An arginine projected from a strand in the middle of this site, within reach of both antibody chains, with a helix bearing acidic and hydrophobic side chains nearby. The target was a TonB C-terminal domain-containing protein from Pacificimonas flava, possibly a single domain of it, and the binder was an antibody Fv. All structures and effects described here were computed, and none was confirmed by experiment.

Target sequence: MLMVAPAVLAWAGPVKAAWRERAVSHIVSHQVMPRSAELRGVSCRTNLTITVDGNGLVTRYDVAPRCSSDILARATDDLMLTLPQFPPPPQRKGGTAVLPISWPPTG

Starting Fv: VH: QVQLVQSGSEVKKPGASVTVSCKASGYTFTEYFIHWVRQAPGQGLEWIGWILPASGVTNYGQKFEDRVSMTRETSISTAYMELRSLRSDDTAVYYCLTRSLRESDYEEYWGQGTLVTVSS VL: DIQMTQSPSTLSASVGDRVTITCRASQTVNNYLAWYQQKPGKAPNILIYKASSLYNGVPARFSGGGSGTEFTLTISGLQPDDFATYYCQQDYDPPYTFGQGTKVEIK

Predicted starting complex, target first:
Amino acid sequence: MLMVAPAVLAWAGPVKAAWRERAVSHIVSHQVMPRSAELRGVSCRTNLTITVDGNGLVTRYDVAPRCSSDILARATDDLMLTLPQFPPPPQRKGGTAVLPISWPPTG
Amino acid sequence: QVQLVQSGSEVKKPGASVTVSCKASGYTFTEYFIHWVRQAPGQGLEWIGWILPASGVTNYGQKFEDRVSMTRETSISTAYMELRSLRSDDTAVYYCLTRSLRESDYEEYWGQGTLVTVSS
Amino acid sequence: DIQMTQSPSTLSASVGDRVTITCRASQTVNNYLAWYQQKPGKAPNILIYKASSLYNGVPARFSGGGSGTEFTLTISGLQPDDFATYYCQQDYDPPYTFGQGTKVEIK
């Protein structure tokens, strides 16, 4: 079965892996666990697919599966709407990457 | 219904500045990009830049970077594009448009366009 | 800048024809390509996004294909409402450039 479009993984090798790690760290450093989610004891682990341009600015994202908690689903959307810039992609070539995201943030 | 209503046409002299406004309704203003695109008479389309209203972050085409400013006022759901140091080849219809950031529910809506005429 | 070149520049066709418009990018844009229809005096209308995804409300006779540097818009069974100018746009790497347009005229 061909899983997840190969064309969306334009970056390859060690450079892609290193950028991906920096991108995940960037997300974690900007996550703020909503107080209402903490009080309710809810959590979410999902995949964030992002598309960045050559400057590292987010142009698209999607979250699948959607967090079952509406609080955390909204927190994910709010993060993406306010997270202005990722590290520049390799060779300033825009692309798409699938990043793990957890609520609460791991680490 | 989603609407983007732009300010009216403008006539300007070379060297002046123009600001086009784009008032949004029918959706959550902070959840979409606002892009600006122009079209000179009888010509094709040219992308100018975007703003993400939630953060105020902008991304301008290099051709415009020194002359354009994009801003917004979230309390009235309005985006603005200022183009400075106008020249005759800036004569065009200027469009604002929304564009979804989230792909699974892609939406795109265009304003009606604003004609800016630059003539001596 | 990524140049987008459409062909043909003008196309004469009859109602019922199958027409194909080609868009070529000077370097890869992966699948970050949209197709627009524009009638005189009106704003463009999006038809296709992500190279092949049909925008909601757009008739099924419109379809998009291709990836990388070569893309097509196909109209299967041209209708009177389809006589217009068509543009492609890449949103892979800024500036997000448009093709020069293809005018579809009545034969």
């Amino acid at each position: 079965m061909l899983m997840v479009a190969p064309a969306v993984l334009a970056w390859a090798g060690p450079v892609k892996a290193a950028w991906r790690e920096r991108a995940v760290s960037h997300i974690v450093s900007h996550q703020v666990m909503p107080r209402s989610a903490e009080l309710r004891g809810v959590s979410c682990r999902t995949n964030l697919t992002i598309t960045v341009d050559g400057n590292g600015l987010v142009t698209r994202y999607d979250v699948a599966p959607r967090c079952s908690s509406d609080i955390l689903a909204r927190a994910t959307d709010d993060l993406m709407l306010t997270l202005p810039q990722f590290p520049p992609p390799p060779q300033r070539k825009g692309g798409t990457a699938v990043l793990p995201i957890s609520w609460p943030p791991t680490g | 219904q989603v609407q983007l209503v732009q300010s009216g046409s403008e006539v300007k002299k070379p060297g002046a500045s123009v600001t086009v406004s784009c008032k949004a309704s029918g959706y959550t203003f902070t959840e979409y990009f606002i892009h600006w695109v122009r079209q000179a008479p009888g010509q094709g389309l040219e992308w100018i830049g975007w703003i993400l209203p939630a953060s105020g972050v902008t991304n301008y085409g290099q051709k415009f970077e020194d002359r354009v400013s994009m801003t917004r006022e979230t309390s009235i759901s309005t985006a603005y594009m200022e183009l400075r140091s106008l020249r005759s080849d800036d004569t065009a219809v200027y469009y604002c448009l929304t564009r979804s950031l989230r792909e699974s529910d892609y939406e795109e809506y265009w304003g009606q366009g604003t004609l800016v005429t630059v003539s001596s | 800048d990524i140049q987008m070149t459409q062909s043909p520049s003008t196309l004469s066709a009859s109602v019922g024809d199958r027409v194909t418009i080609t868009c070529r990018a000077s370097q890869t844009v992966n699948n970050y390509l949209a197709w627009y229809q524009q009638k005189p005096g009106k704003a463009p209308n999006i038809l296709i996004y992500k190279a092949s995804s049909l925008y909601n409300g757009v008739p099924a006779r419109f379809s998009g294909g291709g990836s990388g540097t070569e893309f097509t818009l196909t109209i299967s069974g041209l209708q009177p409402d389809d006589f217009a100018t068509y543009y492609c746009q890449q949103d892979y790497d800024p500036p997000y450039t448009f093709g020069q347009g293809t005018k579809v005229e009545i034969k």

Numbering is sequential along each chain. HC and LC mark the binder's heavy and light chains, and residues without a prefix belong to the target. The central arginine, Arg60, began in salt bridges with HC Glu103 and LC Asp91. CDR-H3 ran alongside its strand, making backbone hydrogen bonds to Tyr61, while CDR-H1 and CDR-H2 covered Leu81 on the helix. Each candidate was built on and compared with the reference, the best design up to that point.

HC R102W was predicted to destabilize the complex severely. The CDR-H3 arginine had rested against Tyr61 and formed a salt bridge with Asp77. Tryptophan offers bulk without that charge, and the model could no longer place the antibody reliably.

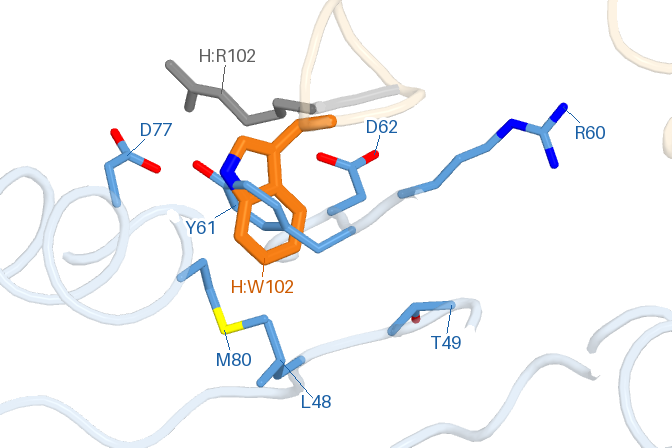
HC R102W overlaid on the earlier pose near Tyr61 and Asp77, with the old side chain gray, the new one orange and target residues blue. Dashes in these pictures mark polar contacts in a single prediction; a bond that most other predictions lack is treated as absent in the text.

HC W50Y left predicted affinity essentially unchanged. In CDR-H2, tyrosine kept tryptophan's contact with Leu57, reached Thr59 and hydrogen-bonded to Asp53. Gains may have been offset as HC Leu52 and HC Ala54 left Leu81. The reference kept tryptophan.

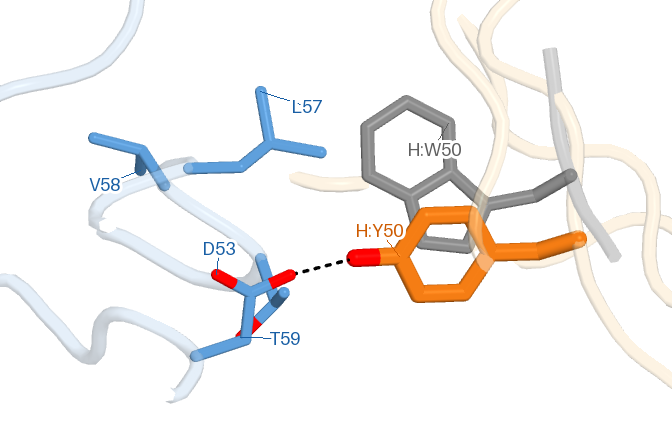
HC W50Y beside Asp53, Leu57 and Thr59.

HC L52I + LC Y32R was disfavored by the calculation, and its binding mode was uncertain. The leucine had touched Leu81, while the CDR-L1 tyrosine had lain against Thr51 and Arg60. Placing a positive charge beside Arg60 was a plausible cause, but the mutations were not separated.

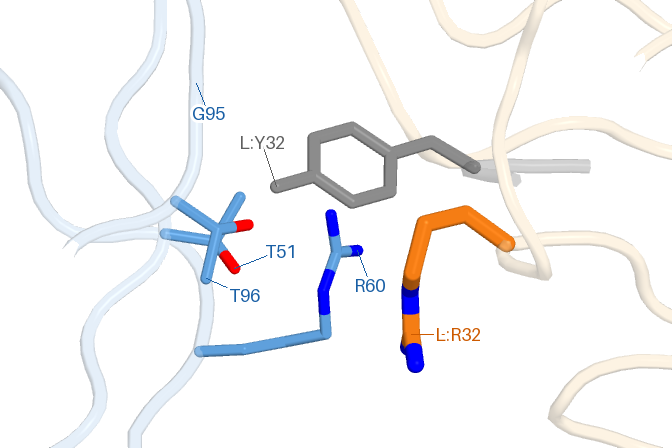
LC Y32R among Thr51, Arg60 and Thr96.

With HC R102P, predicted affinity fell sharply and no dependable arrangement emerged. Proline cannot bridge to Asp77, and it may also have distorted the loop between the residues that bonded to the Tyr61 backbone.

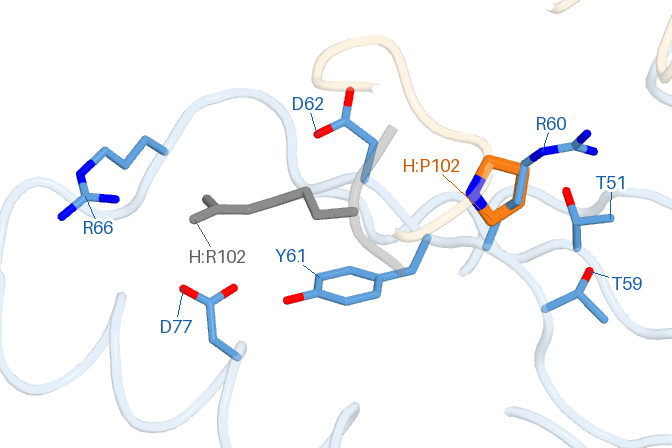
HC R102P overlaid on the earlier pose near Arg60, Tyr61 and Asp77.

HC A54K was predicted to stabilize the complex. Alanine in CDR-H2 had reached only Leu81. Lysine extended along Leu81 and Thr82 and formed a salt bridge with Asp78, its hydrocarbon stem and charged tip suiting this mixed face of the helix. This candidate became the reference.

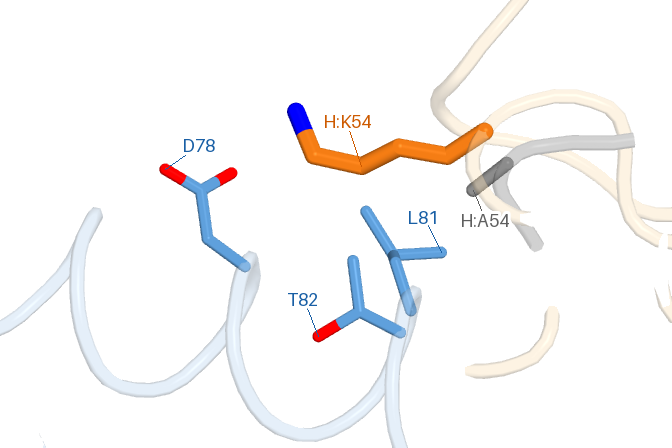
HC A54K with Asp78, Leu81 and Thr82.

HC K54T + HC E103Y was expected to hurt badly, and the antibody's position became unclear. The pair removed the charges that met Asp78 and Arg60, so the damage could not be assigned to either mutation alone.

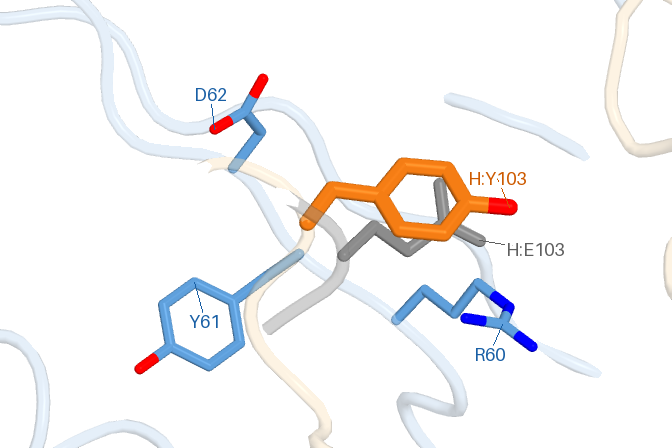
HC E103Y near Arg60, Tyr61 and Asp62.

The calculation strongly disfavored HC L52F, which yielded no trustworthy model of the complex. Leucine had fitted against Leu81 and Pro84 in the reference. Phenylalanine is also hydrophobic, so its larger, rigid ring was the likelier problem.

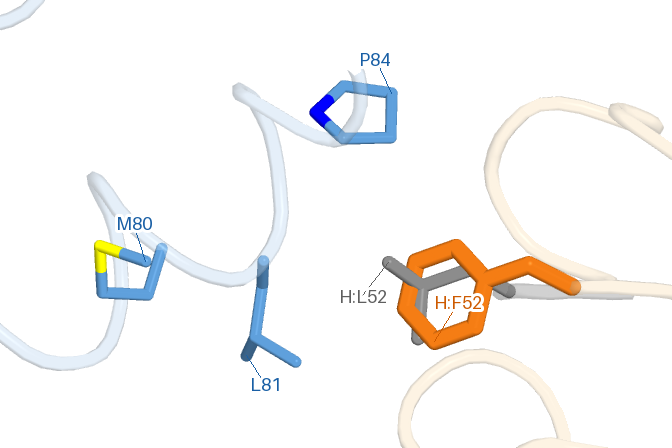
HC L52F facing Met80, Leu81 and Pro84.

HC E31D raised predicted affinity substantially. The CDR-H1 glutamate had leaned on Leu81, whereas aspartate formed a salt bridge with Arg74. The shorter side chain apparently placed the same charge better, even though HC Lys54 now also lay near Arg74. The mutation was carried forward.

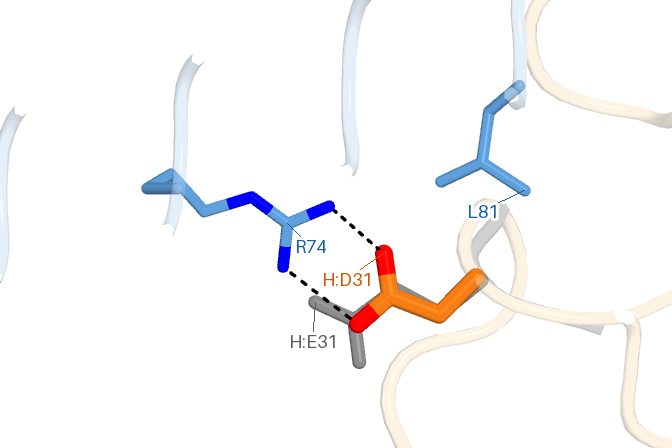
HC E31D with Arg74 and Leu81.

HC K54Y was predicted to destabilize the complex markedly. Tyrosine still touched Leu81 and Thr82 but lost Asp78, while HC Leu52 slipped off Pro84 and HC Leu101 off Val58. The missing charge and the disturbed neighbors probably both mattered.

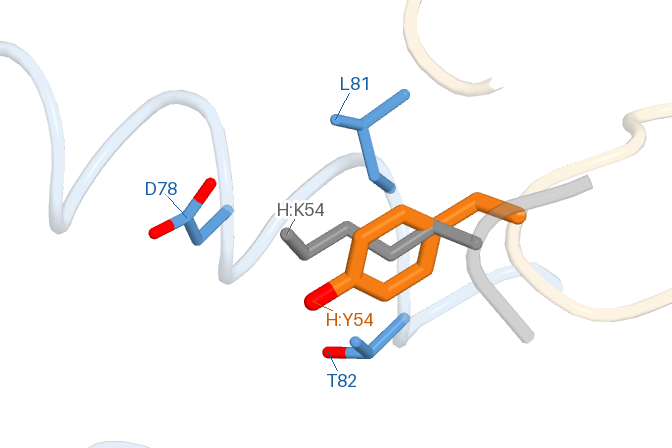
HC K54Y beside Asp78, Leu81 and Thr82.

HC R102E brought a steep fall in predicted affinity, with no settled binding mode. It put an acid where arginine had paired with Asp77, presumably turning attraction into repulsion.

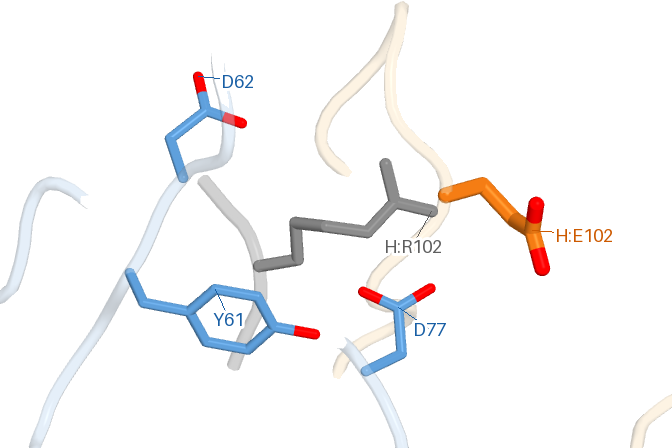
HC R102E overlaid on the earlier pose near Tyr61, Asp62 and Asp77.

LC Y32D was expected to hurt. Aspartate gained a salt bridge with Arg60 but gave up the ring's contact with Thr51 and Arg60 and the hydrogen bonds to Thr51 and Thr96. LC Lys50 also came near Arg60. Because that arginine already had acidic partners, another was probably worth less than an aromatic cover.

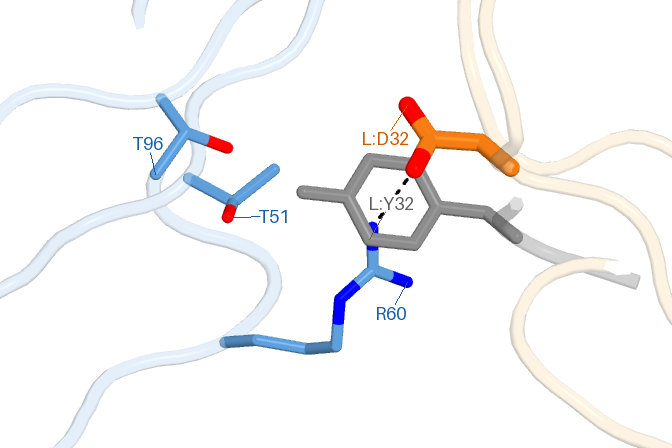
LC Y32D with Thr51, Arg60 and Thr96.

HC S55A was neutral in the calculation and was not adopted. Either residue at this CDR-H2 position touched Thr82, suggesting that the hydroxyl contributed little.

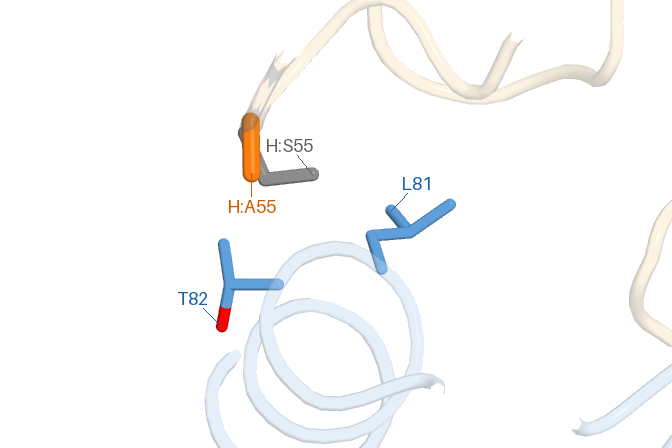
HC S55A next to Leu81 and Thr82.

HC D31P made no appreciable difference to predicted affinity. The Arg74 salt bridge disappeared, as did the one between HC Lys54 and Asp78. However, proline and HC Tyr32 met Leu81, and HC Phe33 and HC Leu52 met Leu57. Hydrophobic contact seemed able to make up for the charge pairs. The reference retained aspartate.

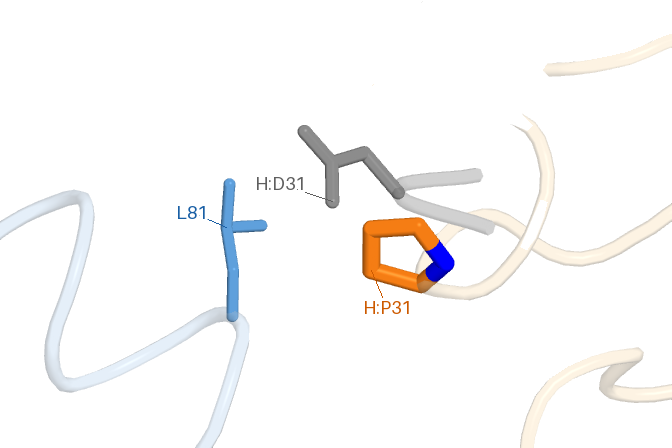
HC D31P near Leu81, with the old binder overlaid on the new pose.

Predicted affinity fell with HC S104E. The CDR-H3 serine had hydrogen-bonded to Asp62. Glutamate lost that bond and set a negative charge beside the target's carboxylate, where it was probably repelled.

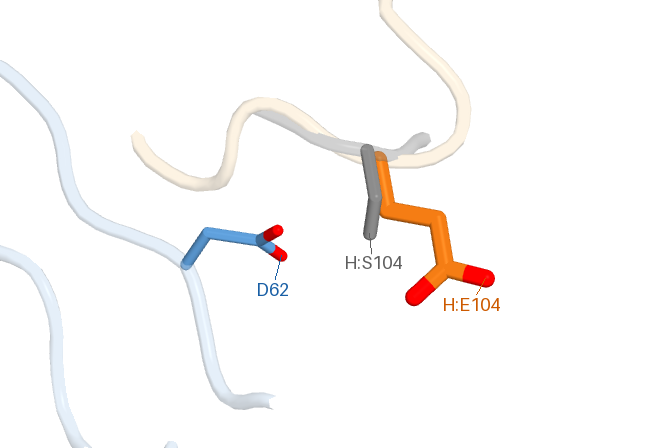
HC S104E beside Asp62.

HC N59M + HC R102Y was heavily disfavored, leaving the docking in doubt. The CDR-H2 asparagine had touched Leu57. Loss of the arginine's bridge to Asp77 could explain the result, given the earlier replacements there, but the methionine's effect was not isolated.

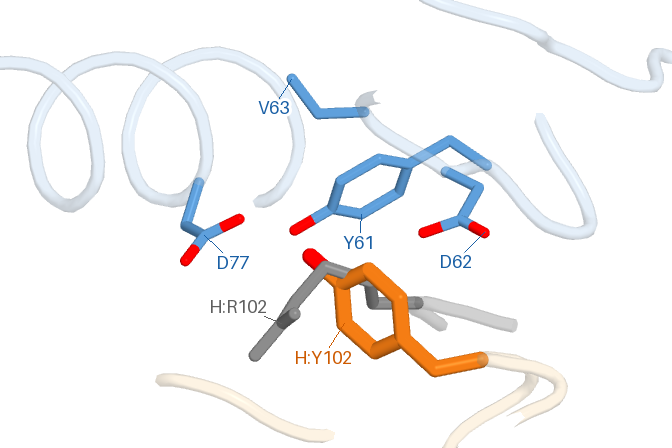
HC R102Y overlaid on the earlier pose near Tyr61, Asp62 and Asp77.

HC L101M was expected to help. Methionine preserved this CDR-H3 position's backbone bond with Tyr61 and its contacts with Val58, Tyr61 and Met80, while trading Thr59 for Leu81. A longer, unbranched side chain probably fitted the hydrophobic patch between strand and helix better. It entered the reference.

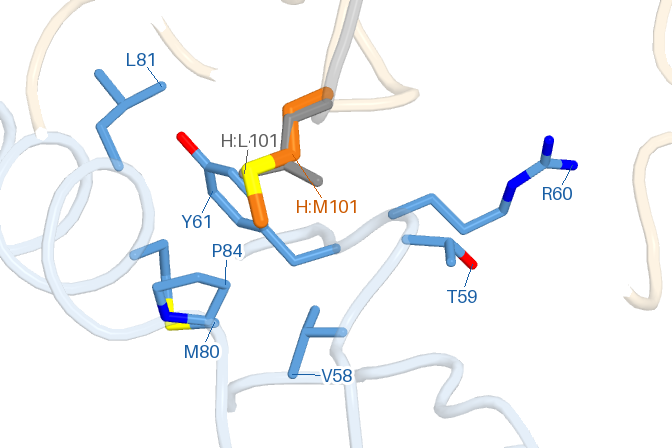
HC L101M among Val58, Tyr61, Met80 and Leu81.

LC Y32F + LC Y92L was favored by the calculation. Phenylalanine stayed against Thr51 and Arg60 without tyrosine's hydrogen bonds. In CDR-L3, leucine replaced a hydrogen bond to the Gly94 backbone with close contact. Lys93 gained a salt bridge from LC Asp93 and hydrogen bonds from LC Gln27 and the LC Thr28 backbone, although HC Leu52 and HC Val57 left Pro84. Closer engagement of the Lys93 loop may explain the gain, but neither mutation could be credited alone. Both were kept.

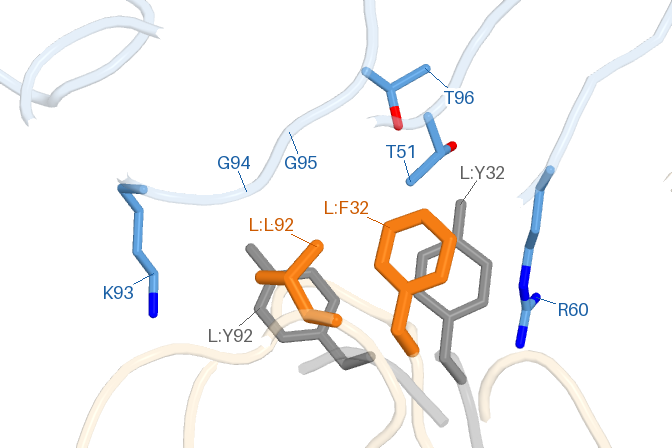
LC Y32F + LC Y92L with Thr51, Arg60, Lys93 and Gly94.

That candidate was the best overall. It carried HC E31D + HC A54K + HC L101M + LC Y32F + LC Y92L, with a confidently modelled interface and a predicted affinity far above that of the starting Fv.

Final Fv: VH: QVQLVQSGSEVKKPGASVTVSCKASGYTFTDYFIHWVRQAPGQGLEWIGWILPKSGVTNYGQKFEDRVSMTRETSISTAYMELRSLRSDDTAVYYCLTRSMRESDYEEYWGQGTLVTVSS VL: DIQMTQSPSTLSASVGDRVTITCRASQTVNNFLAWYQQKPGKAPNILIYKASSLYNGVPARFSGGGSGTEFTLTISGLQPDDFATYYCQQDLDPPYTFGQGTKVEIK

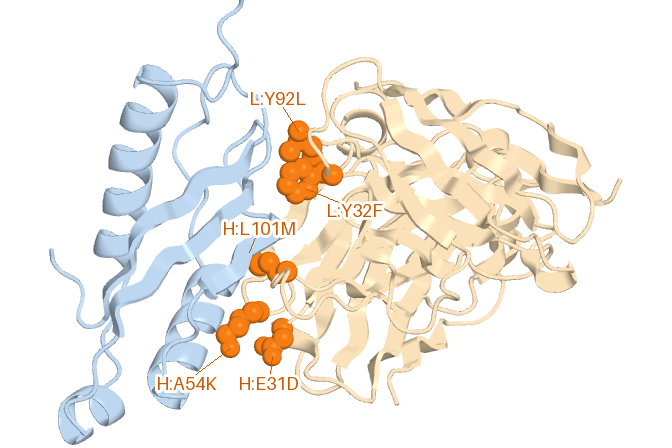
The final complex, with the target pale blue, the binder pale orange and the side chains that differ from the start as orange spheres.

The predictions favored a binder anchored on the strand from Arg60 to Asp62. That meant acids at HC 103 and LC 91 for Arg60, an aromatic ring at LC 32, backbone bonds from CDR-H3 to Tyr61, and a small hydrogen-bonding residue at HC 104. Arginine at HC 102, facing Asp77, was the clearest requirement, since every candidate lacking it fared far worse.

On the helix, the calculations preferred a flexible hydrophobic residue at HC 101 for Met80 and Leu81, leucine at HC 52, lysine at HC 54 for Asp78, and aspartate at HC 31 for Arg74. Proline at HC 31 did about as well through nonpolar contact. The best design also paired leucine at LC 92 with phenylalanine at LC 32 and offered polar partners to Lys93. The predictions argued against large rings at HC 52, HC 54 or HC 102, acids facing Asp62 or Asp77, and trading the ring at LC 32 for a charge.